Minibinder variants against a bacterial Crp/Fnr family transcriptional regulator

The surface that this minibinder covers on its target, a bacterial Crp/Fnr family transcriptional regulator, is mostly helical: a strip of leucine, isoleucine, valine and alanine side chains with charged residues along its edges. The 65-residue binder lays its third helix along the strip and also touches it with its first helix. All structures and effects on binding described here are computed, not measured.

Target sequence: MAVNLDSLKSLPYFSGLSESVLLSVNQHVFEKKAERGEILVFEGEPAETLYFVVAGVVKVFKTSADGKEQIYRIIRPGDSFNDVPILADGVNLASAAAMSAVVLNGIKKKDLEAVSREYPQVALNIIKVLSLRVEELVSLVEDFSFRRVSGRVAKILLEHTGNGGGERPRLTQQEMAAMIGTAREMVGRSFRSLEEEGAIRIERNRIIIVNQEILKKIAGITG

Starting binder sequence: SLSPAERIMLFLYNNYTSKQIKQIFYAGYDEDDDLDEDDLDGYPINFQGIIKFLAKFIAYLEQQV

Predicted structure:
Amino acid sequence: MAVNLDSLKSLPYFSGLSESVLLSVNQHVFEKKAERGEILVFEGEPAETLYFVVAGVVKVFKTSADGKEQIYRIIRPGDSFNDVPILADGVNLASAAAMSAVVLNGIKKKDLEAVSREYPQVALNIIKVLSLRVEELVSLVEDFSFRRVSGRVAKILLEHTGNGGGERPRLTQQEMAAMIGTAREMVGRSFRSLEEEGAIRIERNRIIIVNQEILKKIAGITG
Amino acid sequence: SLSPAERIMLFLYNNYTSKQIKQIFYAGYDEDDDLDEDDLDGYPINFQGIIKFLAKFIAYLEQQV
Repeated sequence: MAVNLDSLKSLPYFSGLSESVLLSVNQHVFEKKAERGEILVFEGEPAETLYFVVAGVVKVFKTSADGKEQIYRIIRPGDSFNDVPILADGVNLASAAAMSAVVLNGIKKKDLEAVSREYPQVALNIIKVLSLRVEELVSLVEDFSFRRVSGRVAKILLEHTGNGGGERPRLTQQEMAAMIGTAREMVGRSFRSLEEEGAIRIERNRIIIVNQEILKKIAGITG
Repeated sequence: SLSPAERIMLFLYNNYTSKQIKQIFYAGYDEDDDLDEDDLDGYPINFQGIIKFLAKFIAYLEQQV
């Protein structure tokens, strides 16, 4: 059941640990081999094992109601999967399967918990890994939320025909934000983004539609 | 835009009471404790609570995409 300490050292969870701590962690680490197509974790089952890929490639995916796979991540050597449900004390949020012959290292939930309690540097490393993941996800969530807001702003502008100039828009930015379910600042960002894309021009408190076809594309209206 | 720290604080305050937040960050914190709330230095850091919270927050964020 002993595994290569160099593999363990390469993982951010165990970085910067003394050799004696790494040896102690390694006592809980086991090797698992799997063939292409083998399911490694099943969505919805209790999360029991954190896996690290040593060789091969793993897909992390969900199956939609019509049986199609939706792949979230591809896990390559040096990376791990199933860490979030283990650390959240939850269920597997997705399934994982081998895309090739794979060699994995695994550690069970209770052993990871015990190791992180015994060696505070392990707990700090876990916190660092999760914090970086939070930073990446916050940025991604903001990007998706902004695209949704921009599409809705574009749709509202098309519906109100951009009555600017001596005619005021019927809606303020505050009112648009309430309609969309977003902050007023996001609506303002959307206006500037639409202007940068050439769909509108912002002049002295009014919005002028410059290219209706670009605005329609952003709104998701074809034709 | 909100920094990661600001989004964490928003999530904490929207989903947890003040006492629950202290229990996440301070090991052994008890709402019936007679310790002065301003003297949280008497409690060690709750690394396990922080880990579990961050993992739950990541799961929440993943549902937003």

Each trial is made on the best design so far and compared with it.

Trial 1, A59I, is predicted to improve binding. In the binder's third helix, A59 only grazes target V84 and L93, whereas isoleucine packs against both, probably filling nonpolar space that a methyl group leaves open. Binder I8 loses its contact with target V134, and binder L61 with target V141, but the balance is favorable and A59I is carried forward.

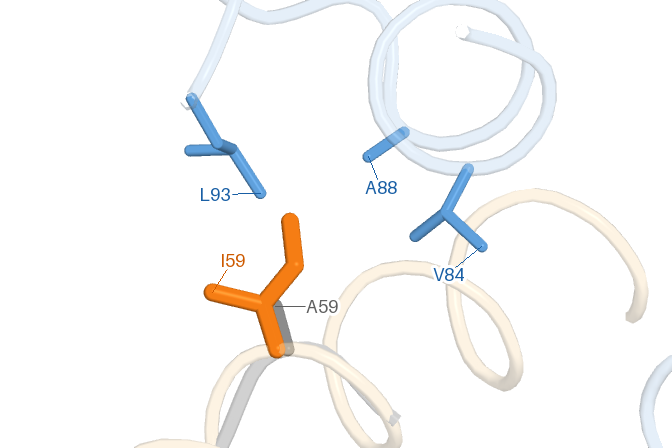
A59I with target V84, A88 and L93, showing the old side chain in gray, the new one in orange and target residues in blue. Each close-up shows one of several predicted models, with close polar atoms joined by dashes; some don't hold up in repeat predictions, and the text doesn't count them.

Trial 2, Y13K, leaves predicted binding about the same. Neither side chain at this first-helix position keeps a contact with the target. Binder F47 picks up target I127 to no evident benefit, and the mutation is not kept.

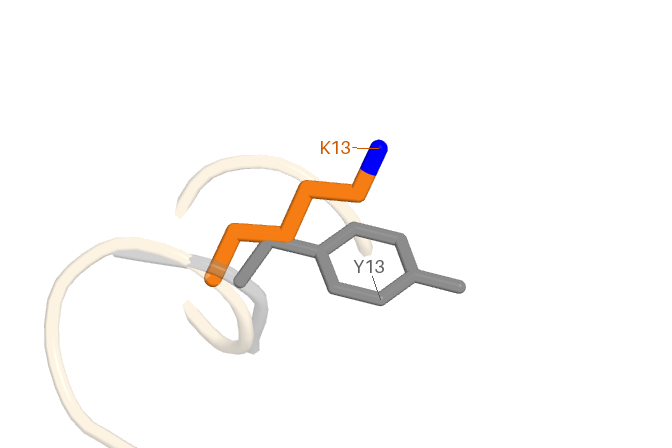
Y13K, with no target residue near enough to draw.

In trial 3, L61K gives a far poorer predicted binder. L61, late in the third helix, rests on target V134, L137 and V138, while lysine merely brushes L137. Binder P4 and Q64 also lose contact with target V138 and V141, respectively. A charged side chain seems ill suited to this greasy patch, and leucine stays.

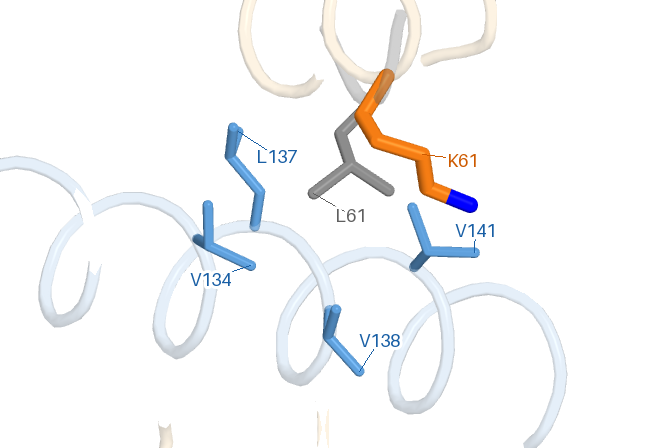
L61K beside target V134, L137, V138 and V141.

The predicted effect of G42K, trial 4, is neutral. This binder loop position has no lasting contact with the target as glycine or lysine. Binder F47 again gains target I127, but the best design so far is unchanged.

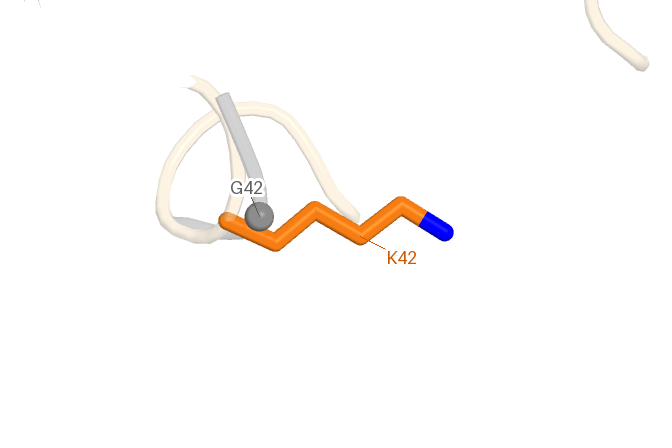
G42K, with no target residue in drawing range.

Trial 5, F47A, performs on a par with the best design so far in silico. The third-helix phenylalanine lies against target A123 and L124, and alanine only skims A123 and I127. The ring's packing apparently adds little, though with nothing gained by removing it, F47 remains.

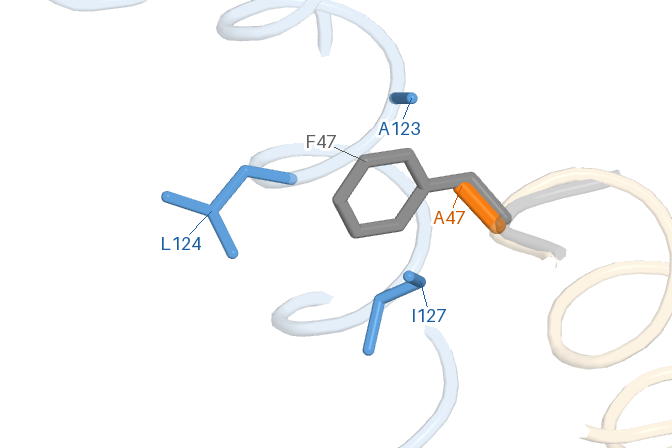
F47A near target A123, L124 and I127.

E6D, in trial 6, makes no appreciable difference to predicted binding. It shortens a first-helix side chain while keeping its negative charge, and neither form engages the target. Binder F47 gains target I127 here too, and the mutation is set aside.

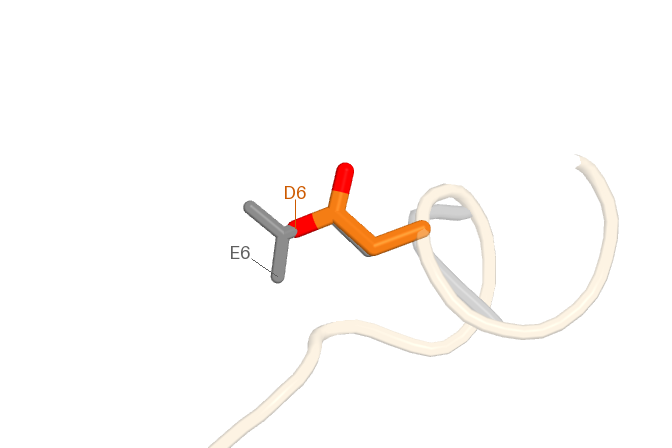
E6D, with no target residue close enough to appear.

Trial 7, Y13K+Q48L+F53N, outperforms the best design so far in silico. In the third helix, Q48 hydrogen-bonds to target S116 and packs against R117. Leucine gives up that bond and lies against target E113 and R117, plausibly along the nonpolar stems of their side chains. Binder positions 13 and 53 have no stable target contact before or after. Although Y13K alone is neutral, neither Q48L nor F53N is tested separately, so the gain belongs to the set. All three are carried forward.

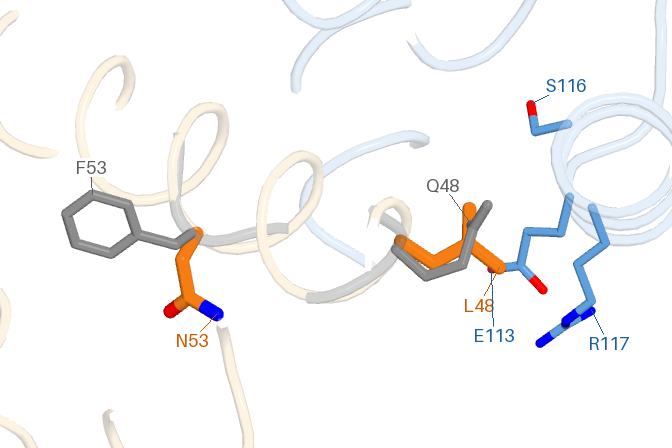
Q48L and F53N, with target E113, S116 and R117.

Trial 8, L10K, yields an equivalent predicted binder. This first-helix position makes no persistent target contact with either side chain, which may be why the added charge is tolerated. L10 is retained.

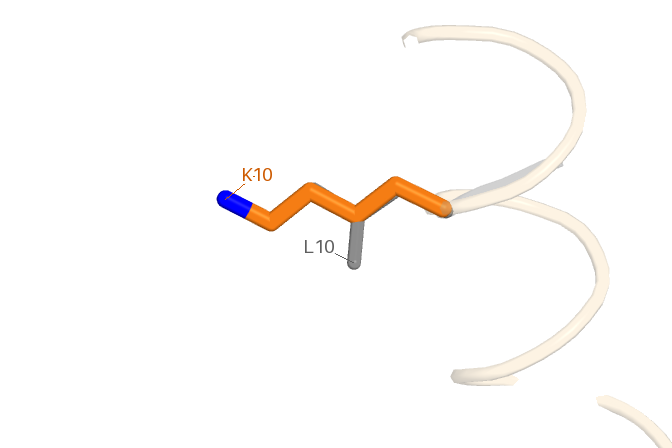
L10K, with no target residue near enough to show.

Trial 9, I50Y+I58F+L61F, is predicted to impair binding severely. Before the change, binder I50 contacts target I127, binder I58 nestles among target V84, L130, R133, V134 and L137, and binder L61 covers target V134, L137 and V138. The variant cannot be placed reliably on the target, so its contacts are unknown. Three aromatic rings may overcrowd this face of the third helix, but no single mutation can be blamed, and none is kept.

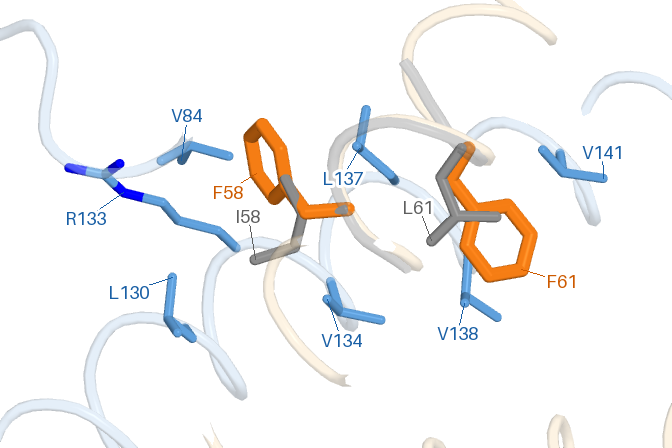
I58F and L61F amid target V84, L130, R133, V134, L137, V138 and V141.

With Q64F in trial 10, predicted binding holds level. Near the end of the third helix, both side chains lean on target V141, while in the variant binder L61 loses target V134. A larger hydrophobic group finds no new partner here, and glutamine stays.

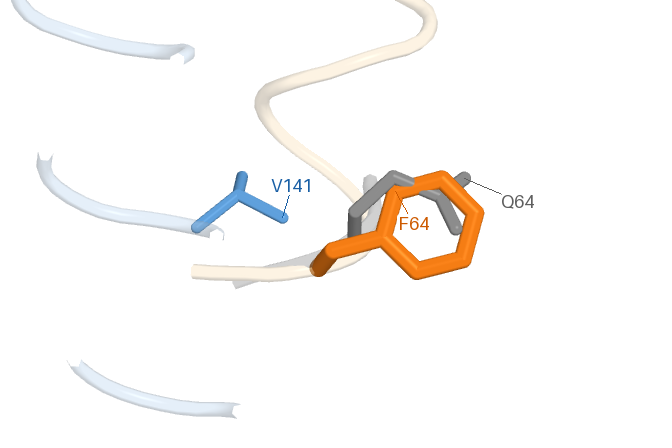
Q64F next to target V141.

Trial 11, K52I+F57V+E62L, underperforms by a wide margin in silico. Binder K52 touches target A88 and forms a salt bridge with D89, while binder F57 and E62 lie against target V134 and L137, respectively. No trustworthy bound arrangement emerges for the variant. Removing two charges and an aromatic ring from the third helix could cost both ion pairing and packing, but this trial cannot separate the effects. The set is dropped.

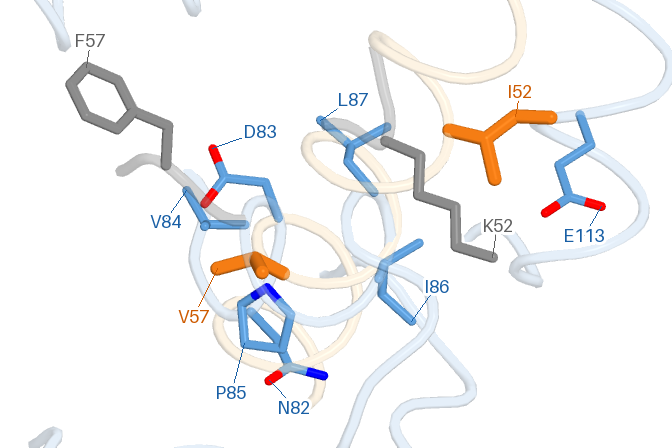
K52I and F57V, with the variant laid onto the earlier design's pose, alongside target N82 through L87 and E113.

The predicted effect of A55V in trial 12 is strongly negative. A55, midway along the third helix, sits against target L87 and A88. Valine reaches target V84 and L130 as well, but binder K52 loses its packing against target A88 and D89, along with the salt bridge. The branched side chain probably wedges the helix away where alanine permits a close approach, so A55 is retained.

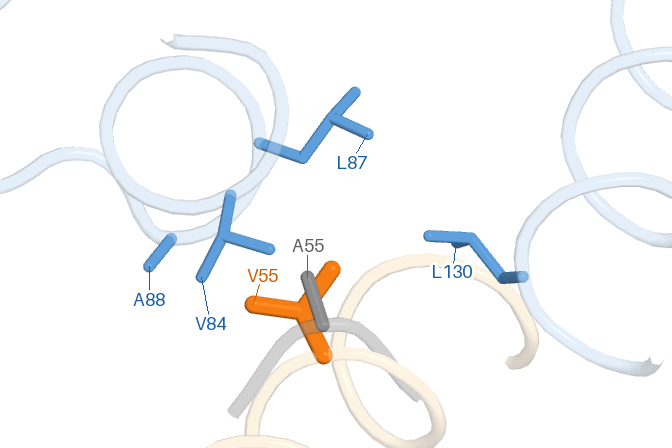
A55V among target V84, L87, A88 and L130.

Trial 13, L54M, is a poorer predicted binder. Methionine keeps this third-helix position's contacts with target I127 and L130 and adds S131, while target V134 gains binder I8 and loses binder L61. The more compact leucine may fit better than flexible methionine despite the added contact, and it stays.

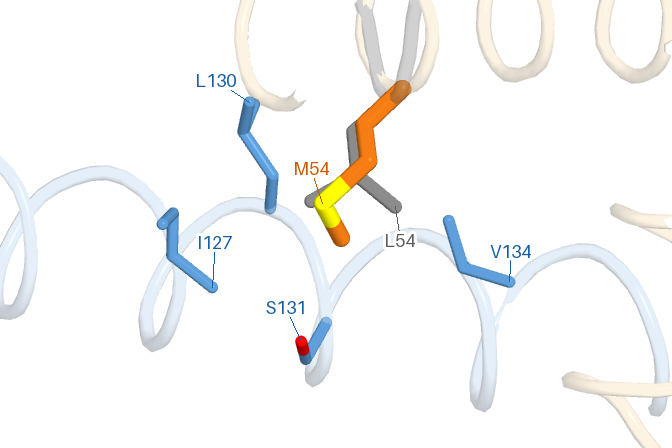
L54M with target I127, L130, S131 and V134.

In trial 14, F47V+I51L+K52W is predicted to impair binding greatly. In the best design so far, binder F47 meets target A123 and L124, binder I51 fits among target L87, A123, I126 and I127, and binder K52 pairs with target D89. The variant's placement is too uncertain to assign contacts. Since position 47 tolerates alanine, the altered shape at 51 and the bulky, uncharged ring at 52 are likelier causes, though neither is isolated. None of the three is kept.

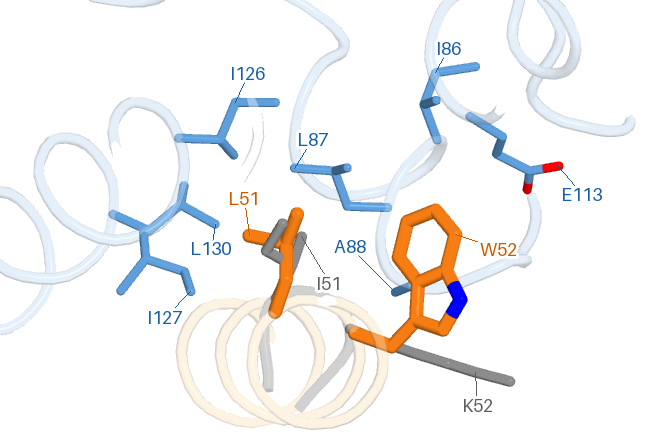
I51L and K52W near target I86, L87, A88, E113, I126, I127 and L130.

F57L, trial 15, underperforms heavily in silico and is discarded. Both side chains contact target V134 from the third helix, and binder P4 even gains target E135, so the contacts do not explain the drop. The ring might cover V134 more fully or support the binder's own fold.

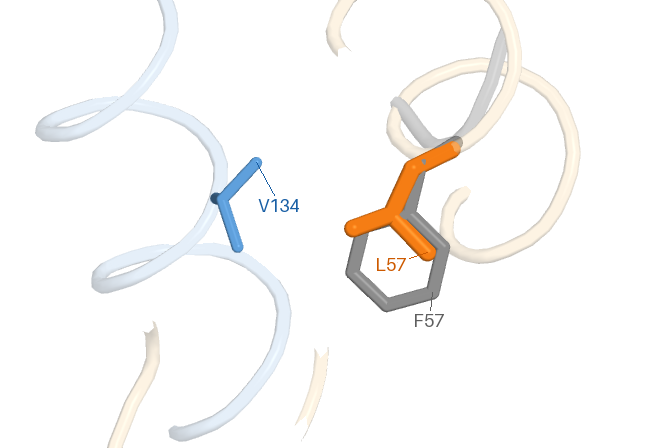
F57L beside target V134.

Trial 16, R7H+I51V+Q64D, produces a much poorer predicted binder. In the first helix, histidine still touches target V138 but lacks the salt bridge that binder R7 makes with target E142. Valine at 51 keeps target L87, I126 and I127 but no longer reaches A123, and aspartate at 64 trades packing against target V141 for glancing contact with V141 and F144. Elsewhere, binder P4, I8 and F47 gain contacts while L61 and V65 lose some. Each mutation plausibly contributes, and all are left behind.

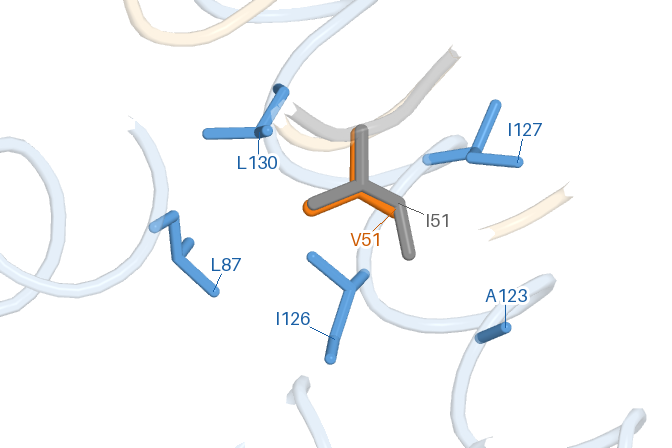
I51V with target L87, A123, I126, I127 and L130.

Trial 17, K52R, has essentially no predicted effect. Arginine preserves the packing against target A88 and D89 and the salt bridge to D89, and adds a bridge to target E113, while binder L61 loses target V134. Either positive side chain appears to serve, and lysine remains.

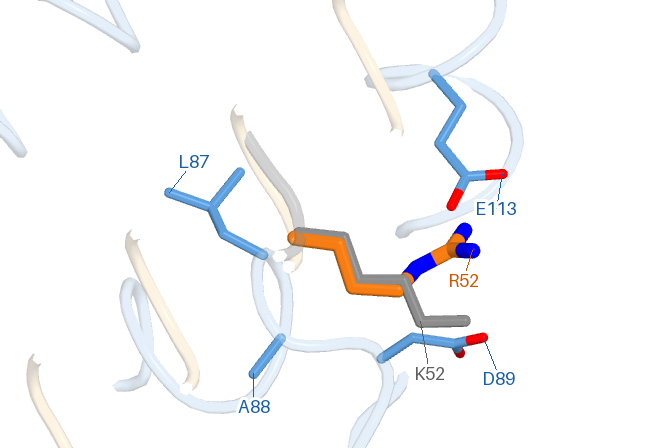
K52R alongside target L87, A88, D89 and E113.

In trial 18, the predicted effect of I8F is positive. In the first helix, I8 only brushes target V134, and phenylalanine has no consistent target contact, although binder P4 gains target E135. Direct contacts at position 8 do not account for the gain; the ring may instead adjust how the first helix sits. I8F is carried forward.

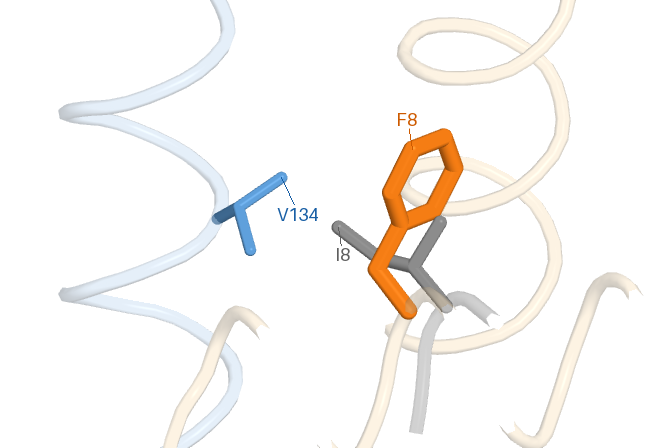
I8F with target V134.

The best design overall carries I8F+Y13K+Q48L+F53N+A59I. It is a far better predicted binder than the start, and its interface is modelled with confidence.

Final binder sequence: SLSPAERFMLFLKNNYTSKQIKQIFYAGYDEDDDLDEDDLDGYPINFLGIIKNLAKFIIYLEQQV

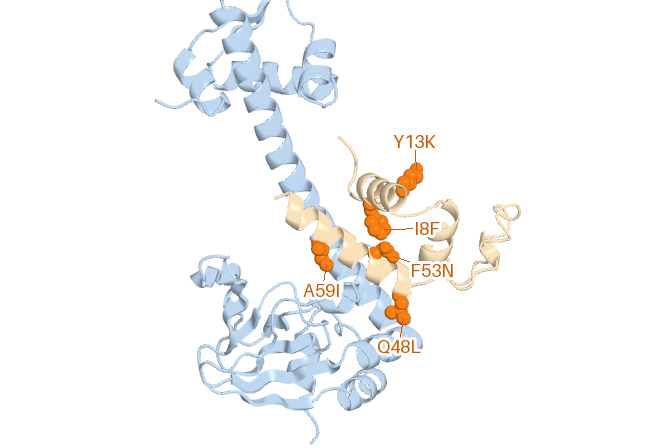
The whole final complex, with the target in pale blue, the binder in pale orange and side chains that differ from the start as orange spheres.

Against this target, the predictions favor a closely fitted hydrophobic helix face, built from binder I50, I51, L54, A55, F57, I58, I59 and L61. Single mutations support leucine over methionine at 54, a small alanine at 55, an aromatic ring at 57, isoleucine at 59 to reach target V84 and L93, and a nonpolar leucine at 61. The isoleucines at 50, 51 and 58 are supported only by their contacts and by combined mutations. Along the edges, the models favor keeping a positive side chain at binder 52 for target D89, arginine at binder 7 for target E142 and glutamate at binder 62 for target R133, although no trial isolates the value of these charges. They also favor binder F8, and L48 as part of a set with K13 and N53.

Binder positions 6, 10, 13, 42, 47 and 64 tolerate the single mutations tried. The predictions argue against placing a charge on the hydrophobic patch under position 61, adding bulk at 55, shrinking the ring at 57, or crowding several new aromatic rings into the interface at once. Extra contacts alone do not make a better predicted binder.